# Designing a nanobody against McbR

The target is the HTH-type transcriptional regulator McbR from Roseovarius.

Target sequence: MNDRKTGATLPDFQPRRRMSDLDHVYSQLSRSIMMGEFVPGQKLKLKELAEVFDTSQMPVREALSRLVVSHVLEAAPRKSVTVPQVDAKRLEDLISIRIDLECKALRLVASEPNQPLADDLEAINSTMDKEAARTKPSIKNYLAINHEFHFSIYERSGNPDLTSIIEILWLRYGPLLNLLRNNSLNFAKHDHHEKIIRAVRIGNPDLGVEGLTGDLMEAAVVIKNALEP

Starting nanobody, numbered sequentially along the chain: EVQLVESGGGLVQPGGSLRLSCAASGFVFRLYSMAWFRQAPGKEREFVAESKTDGSTKYGASVVGRFTMSRDDSKNTVYLQMNSLRAEDTAVYYCAAKRRRGSIFPYFYWGQGTLVTVSS

Co-folded model of the target and the binder:
Amino acid sequence: MNDRKTGATLPDFQPRRRMSDLDHVYSQLSRSIMMGEFVPGQKLKLKELAEVFDTSQMPVREALSRLVVSHVLEAAPRKSVTVPQVDAKRLEDLISIRIDLECKALRLVASEPNQPLADDLEAINSTMDKEAARTKPSIKNYLAINHEFHFSIYERSGNPDLTSIIEILWLRYGPLLNLLRNNSLNFAKHDHHEKIIRAVRIGNPDLGVEGLTGDLMEAAVVIKNALEP
Amino acid sequence: EVQLVESGGGLVQPGGSLRLSCAASGFVFRLYSMAWFRQAPGKEREFVAESKTDGSTKYGASVVGRFTMSRDDSKNTVYLQMNSLRAEDTAVYYCAAKRRRGSIFPYFYWGQGTLVTVSS
Repeated sequence: MNDRKTGATLPDFQPRRRMSDLDHVYSQLSRSIMMGEFVPGQKLKLKELAEVFDTSQMPVREALSRLVVSHVLEAAPRKSVTVPQVDAKRLEDLISIRIDLECKALRLVASEPNQPLADDLEAINSTMDKEAARTKPSIKNYLAINHEFHFSIYERSGNPDLTSIIEILWLRYGPLLNLLRNNSLNFAKHDHHEKIIRAVRIGNPDLGVEGLTGDLMEAAVVIKNALEP
Repeated sequence: EVQLVESGGGLVQPGGSLRLSCAASGFVFRLYSMAWFRQAPGKEREFVAESKTDGSTKYGASVVGRFTMSRDDSKNTVYLQMNSLRAEDTAVYYCAAKRRRGSIFPYFYWGQGTLVTVSS
């Protein structure tokens, strides 16, 4: 619906309340990338993806094109779309931007006490602790809970443009997370998330920035070691 | 592990009723909007119903007045009561969950689906 109160109105179009194949394919690919499920350098074939999604190749092609335009995936002319290779420079470039923008969001959220949000974050963090304590923890599940923890904060910043940019950075970071699947990942508890929760609870942005920076840098060190054993 | 497990599908005659359930685990259920979608063969996935965290519900035009969605946060479960079923309601019914507004993936978690067939 689009009303122009000073001019002309648009015709009545028939509304559509359906989830397109493009939206579905895009969201599933994005989730898998963000959870580190694609190997750096992996080729993403249209026909194979279309079969998995039970759809034609066109929505797959369009979803992949959106990811290439946002620099999440790579394409060469007349070549398959691929997951980017990763290296220490890519890690350092991305983590630098992530810290700047995610801390900006956290400062906005922790500018005043917010006990309900802190309680939600604590509940999410408890789920992460349960996953880490399992006999066979799933890195995919752990990363998904971690994503929920962080974005529960960022979505409260009041700045949806900032949240959208941060989300794209997490997509670009995803291939780096693939390196964690074959390494000894320390699932031990960290006080970083506890600092963030406390910062939100009492309204202390500096404590929040300290916790978030520590959280991101500690993860980056683990990934850097996997890049350069 | 996040799981959304649908149940209650089956074969039913036109005019009949079915109740679908979706049991959720692996995430903080009260923080999520829950939805039902359906997909008939050869068609795009169609919105059926949504139960938001604020208690409000929203229905697709093709099912309003016939379907009722409810949620039980204590059991981490949503339900879809389907009455006055028609042949056009035949589809695989999917449970979905979302949390973030304005996200590039508005429905983040999906179940495997349960088949509902309405025929004589």

Every structure and binding effect described here is computed, and none has been measured.

## CDR1 and CDR3

Round 1 makes the change L31G in the binder's CDR1, and computed binding goes down. L31 rests against the target's D120 and I124, whereas the glycine variant cannot be placed with confidence. Removing the side chain probably costs hydrophobic contact with I124 and loosens the loop.

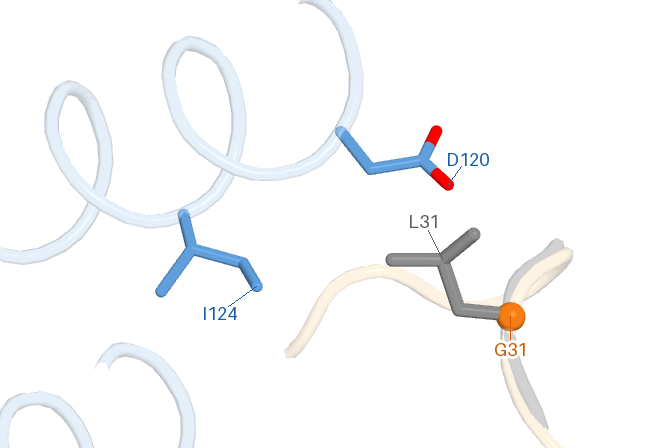
L31G overlaid on the earlier pose near D120 and I124, with the old side chain in gray, the new one in orange and target residues in blue. Dashes in these pictures mark polar contacts in a single prediction; the description keeps to bonds found in a majority of the models.

Round 2 tries P106L/F108E in CDR3, and the design is predicted to bind far more tightly. P106 had no stable partner, but leucine reaches the target's M19 and D23. Where F108 only grazed the target's R31, E108 packs against it and forms a hydrogen bond involving the backbone. The binder's E44 also meets target R18 and S20, and its Y107 meets M19. A freer loop and an acid beside an arginine could both help, though neither change is tested alone. This becomes the running best.

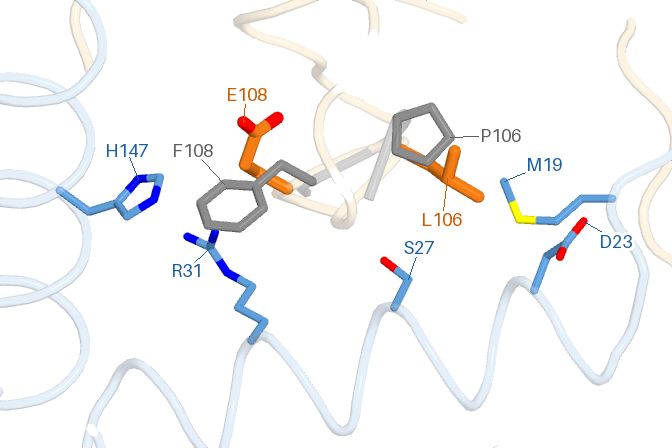
P106L/F108E with target residues M19, D23, S27, R31 and H147.

In round 3, R30H/E108Q is computed to be strongly unfavorable. The binder's R30 trades its salt bridge with target D120 for a histidine hydrogen bond. Q108 still lies against target R31 but loses the backbone hydrogen bond. Each change removes a charge that complements the target, so either could be responsible.

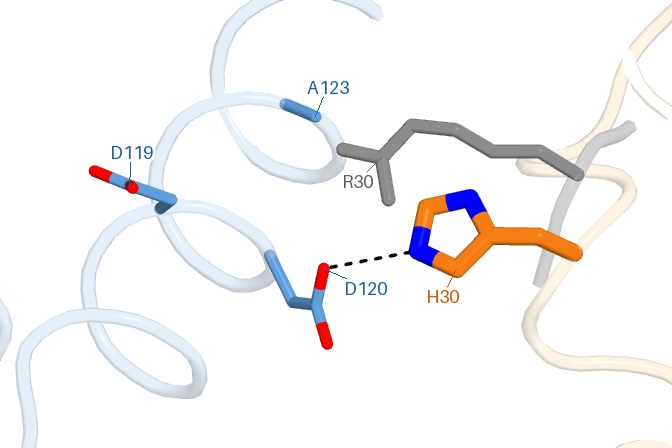
R30H beside the target's D119, D120 and A123.

Round 4 brings F27R/Y32N to CDR1, leaving the nanobody much less likely to bind, by the model. F27 had no consistent contact, while Y32 both packed against and hydrogen-bonded to the target's E148. No reliable pose emerges for the variant. Asparagine may be too short to replace tyrosine, or the new arginine may disturb the loop.

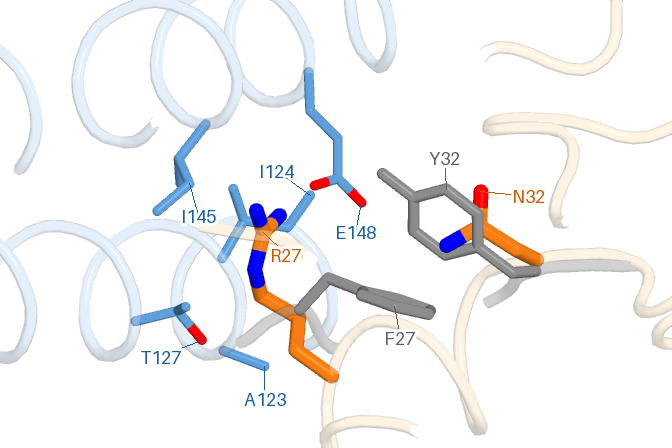
F27R/Y32N overlaid on the earlier pose, with target A123, I124, T127, I145 and E148.

Round 5 pairs K58M/R100M, in CDR2 and CDR3, and computed binding drops sharply. R100 had a salt bridge to the target's E155, a hydrogen bond to H147 and packing against F151. Methionine, with no charge or hydrogen-bond donor in its side chain, merely brushes E155. M58 adds a faint touch on target R17 where lysine had no steady contact, and the framework loses its hold on target R18, M19 and S20. The missing arginine is a plausible cause, but it is not isolated.

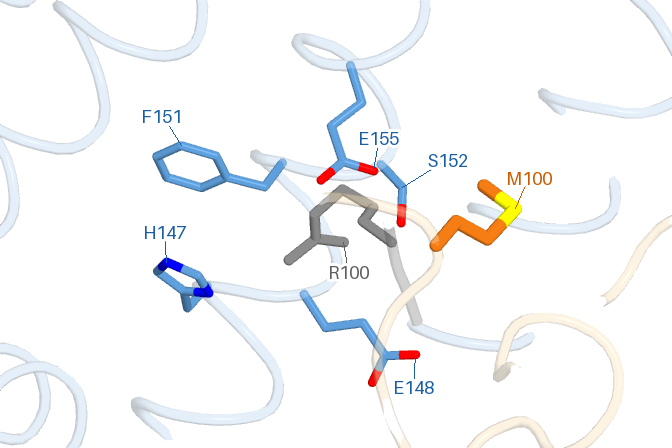
R100M with the target's H147, E148, F151, S152 and E155.

With Y107T in round 6, predicted binding is about the same. The CDR3 tyrosine lay against target M19, while the smaller threonine just reaches target R31. The pose shifts: framework contacts with target R18, M19 and S20 disappear, while binder S103 gains a backbone hydrogen bond with E167 and binder I104 meets Y26. These gains and losses may cancel. The running best keeps Y107.

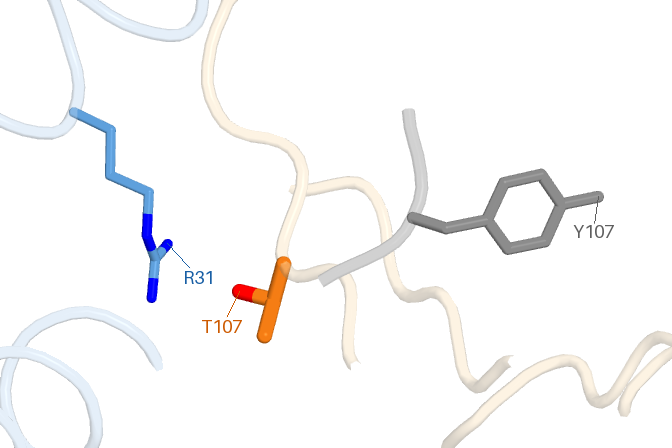
Y107T near target R31, with the old binder overlaid on the new pose.

## The loops along the target's helices

Round 7 introduces G26L in CDR1, and the result is superior by the score. Glycine skimmed the target's T127, and leucine has no lasting contact at all. Its neighbor F27, however, now packs against target N141, A144 and I145. The benefit looks indirect: replacing a flexible glycine may favor a loop shape that presents the aromatic ring to this helix. L26 joins the running best.

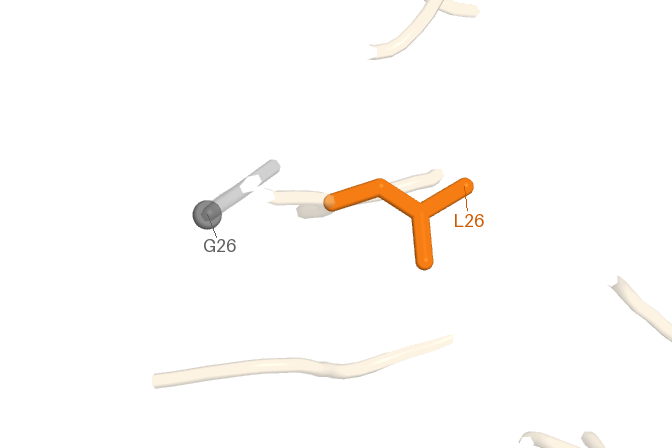
G26L, with no target residue close enough to be drawn.

Round 8 tests R100P in CDR3, which is predicted to bind more weakly. In the running best, R100 lies against target F151 and E155 and forms a salt bridge with E167. Proline retains only a light touch on E155. The binder's R101 picks up target H147, but its S103 loses a hydrogen bond to E167 and its F27 leaves N141. As with methionine, the result suggests that a long, positive side chain suits this acidic patch.

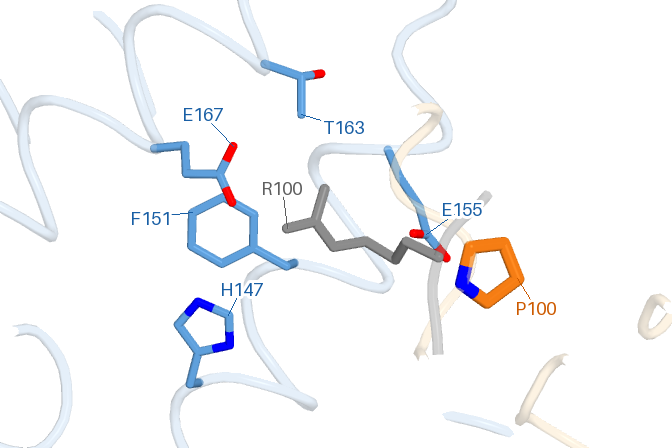
R100P with target H147, F151, E155, T163 and E167.

V28Y/Y107L, in round 9, is far inferior by the score. In CDR1, V28 fitted against the target's A123 and I124, while Y107 in CDR3 only skirted target M19, S27 and Q28. The variant has no dependable pose. Tyrosine may be too bulky for the valine's spot, although the leucine could also contribute.

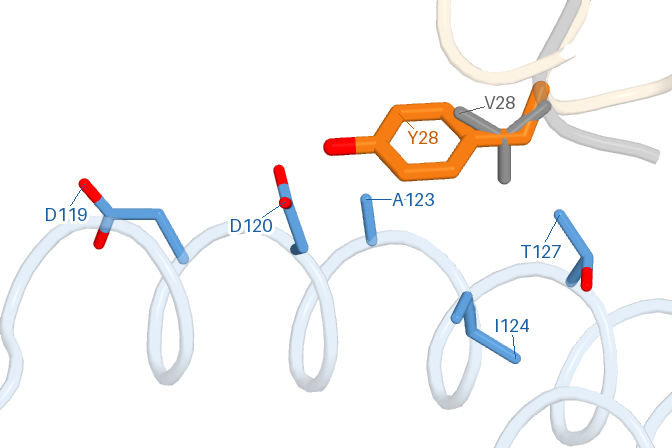
V28Y overlaid on the earlier pose, with target D119, D120, A123, I124 and T127.

Round 10 makes the single change Y107H, and computed binding falls steeply. The model cannot settle on a placement for this variant. Tyrosine's slight contacts with target M19, S27 and Q28 do not explain so large a loss, especially as threonine was tolerated in an earlier background.

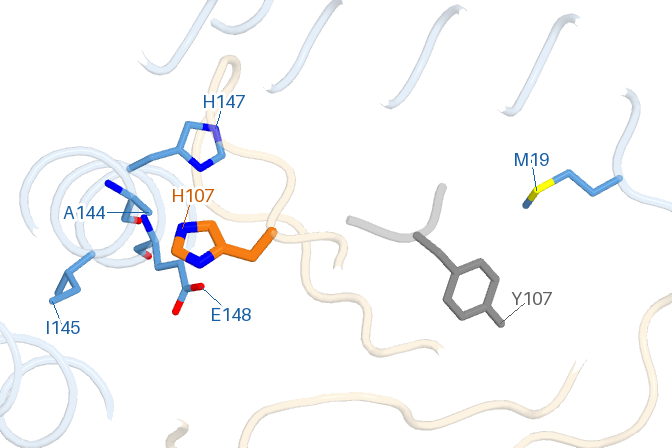
Y107H overlaid on the earlier pose, with target M19, A144, I145, H147 and E148.

For round 11, the changes are F27L/R99F, and they are computed to be highly unfavorable. The binder's F27 covered target N141, A144, I145 and E148, while its R99 made a salt bridge with E148 and a hydrogen bond with S152. The new pose is too uncertain to read. Phenylalanine cannot supply either of arginine's polar interactions, and leucine offers less surface than the ring it replaces.

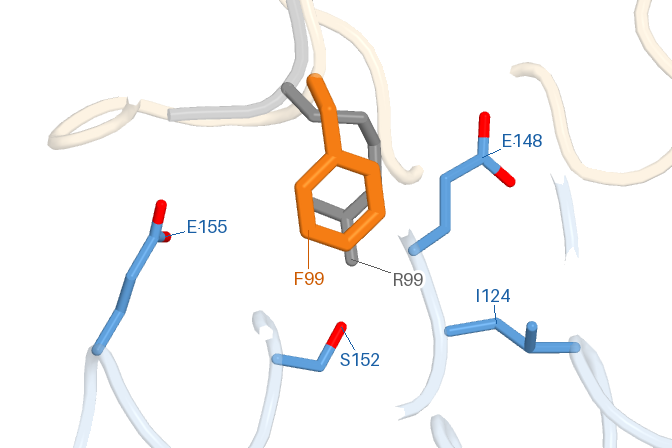
R99F with the target's I124, E148, S152 and E155.

## CDR2 and the middle of CDR3

Round 12 places K52P in CDR2, and the design is about as likely to bind, by the model. Neither lysine nor proline holds a contact with the target. Elsewhere, binder I104 and F105 gain contact with target R17, and F105 also meets R18 while leaving S30 and M34. S103 loses its hydrogen bond to target E167. The exchange appears to be even, and K52 stays.

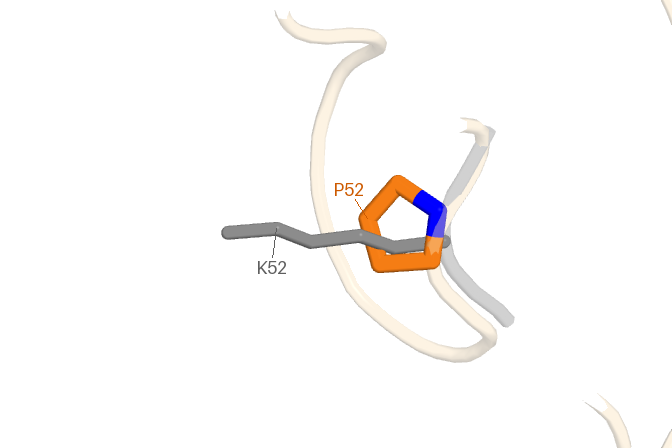
K52P, which has no target residue near enough to show.

Round 13 combines F27L/I104P, and predicted binding weakens. Of the F27 partners on the target, leucine keeps only I145. In CDR3, I104 lay against target Y26, E167 and L171, whereas proline keeps only E167. Both changes reduce hydrophobic packing. Since F27L also appears in round 11, the larger loss there suggests that R99F is more disruptive than I104P.

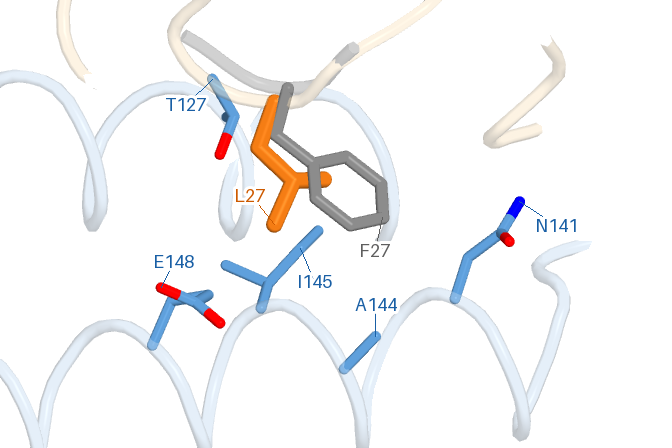
F27L with target T127, N141, A144, I145 and E148.

Round 14 tries R101L/Y107H in CDR3, and computed binding goes up. R101 had no regular partner, but leucine packs against target E148 and F151. Position 107 leaves its faint contacts around target M19 and S27, and histidine now sits against A144, H147 and E148, hydrogen-bonding to H147. The pose shifts, with binder F27 leaving N141, A144 and I145. Binder E1 reaches target R134, F105 reaches M35, and S103 gains a backbone hydrogen bond with E167.

Y107H alone was strongly unfavorable by the model on this same running best, so the gain depends on including L101. The leucine may seat the loop where histidine becomes useful, though it is never tested alone. Both changes are carried forward.

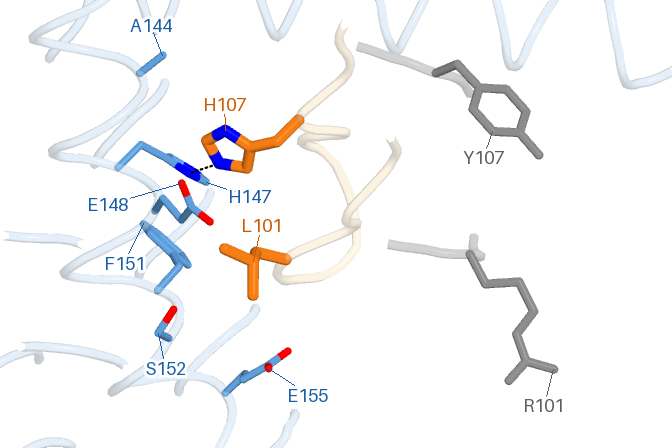
R101L/Y107H with target A144, H147, E148, F151, S152 and E155, the old binder overlaid on the new pose.

In round 15, G102P/L106P in CDR3 is inferior by the score. G102 lightly touched target E155, T163 and E167, and proline packs against the first two. P106 likewise presses closer to target R31 than leucine did. Binder R99 gains a salt bridge with E155, while S103 and F105 pick up H147 and A144, respectively. Yet S103 loses its backbone hydrogen bond with target E167. The prolines may restrict the loop in a way that outweighs the added contacts.

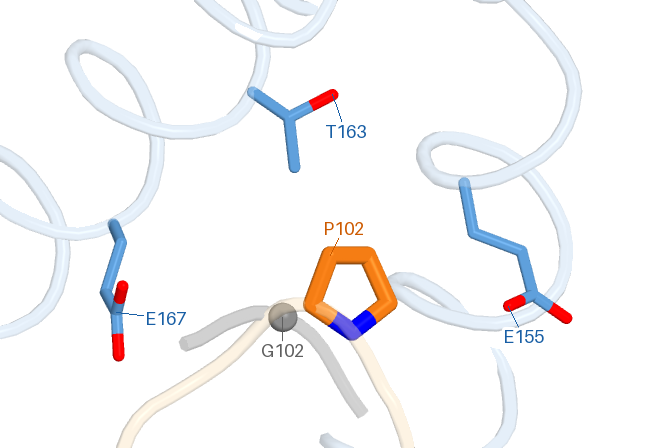
G102P beside the target's E155, T163 and E167.

## The whole interface

The best design overall comes from round 14 and carries G26L/R101L/P106L/Y107H/F108E. It is predicted to bind far more tightly than the starting nanobody, and its modelled interface is confident.

Final sequence: EVQLVESGGGLVQPGGSLRLSCAASLFVFRLYSMAWFRQAPGKEREFVAESKTDGSTKYGASVVGRFTMSRDDSKNTVYLQMNSLRAEDTAVYYCAAKRRLGSIFLHEYWGQGTLVTVSS

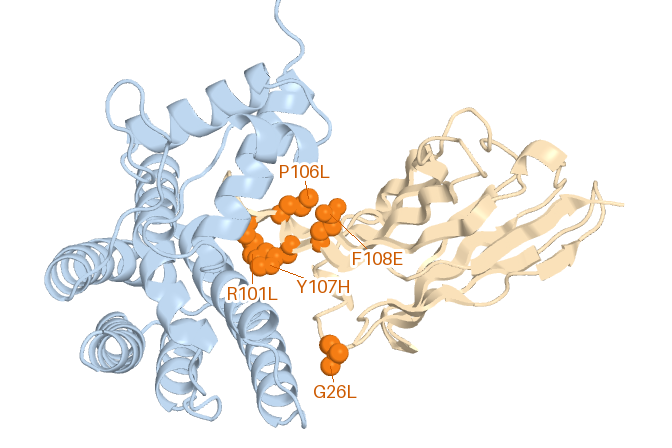
The final complex, with the target in pale blue, the binder in pale orange and side chains that differ from the start as orange spheres.

In CDR1, the predictions favor compact hydrophobic side chains at V28 and L31 against the target's I124, a positive R30 opposite D120, and Y32 reaching E148. In CDR3, they favor R99 for its polar bonds with target E148 and S152, and L101 against F151 together with H107 against H147. The binder's S103 supplies hydrogen bonds to E167, while I104 and F105 cover the target's hydrophobic M34, M35 and L171. Binder L26, R100, L106 and E108 are supported by earlier rounds, although they are not among the main final contacts.

The predictions argue against stripping the side chain from binder position 31, introducing H107 without L101, and putting proline at position 100. With less certainty, because the changes came in pairs, they also disfavor other prolines in CDR3, extra bulk at position 28, and removing the charges that face the target's D120 and E148.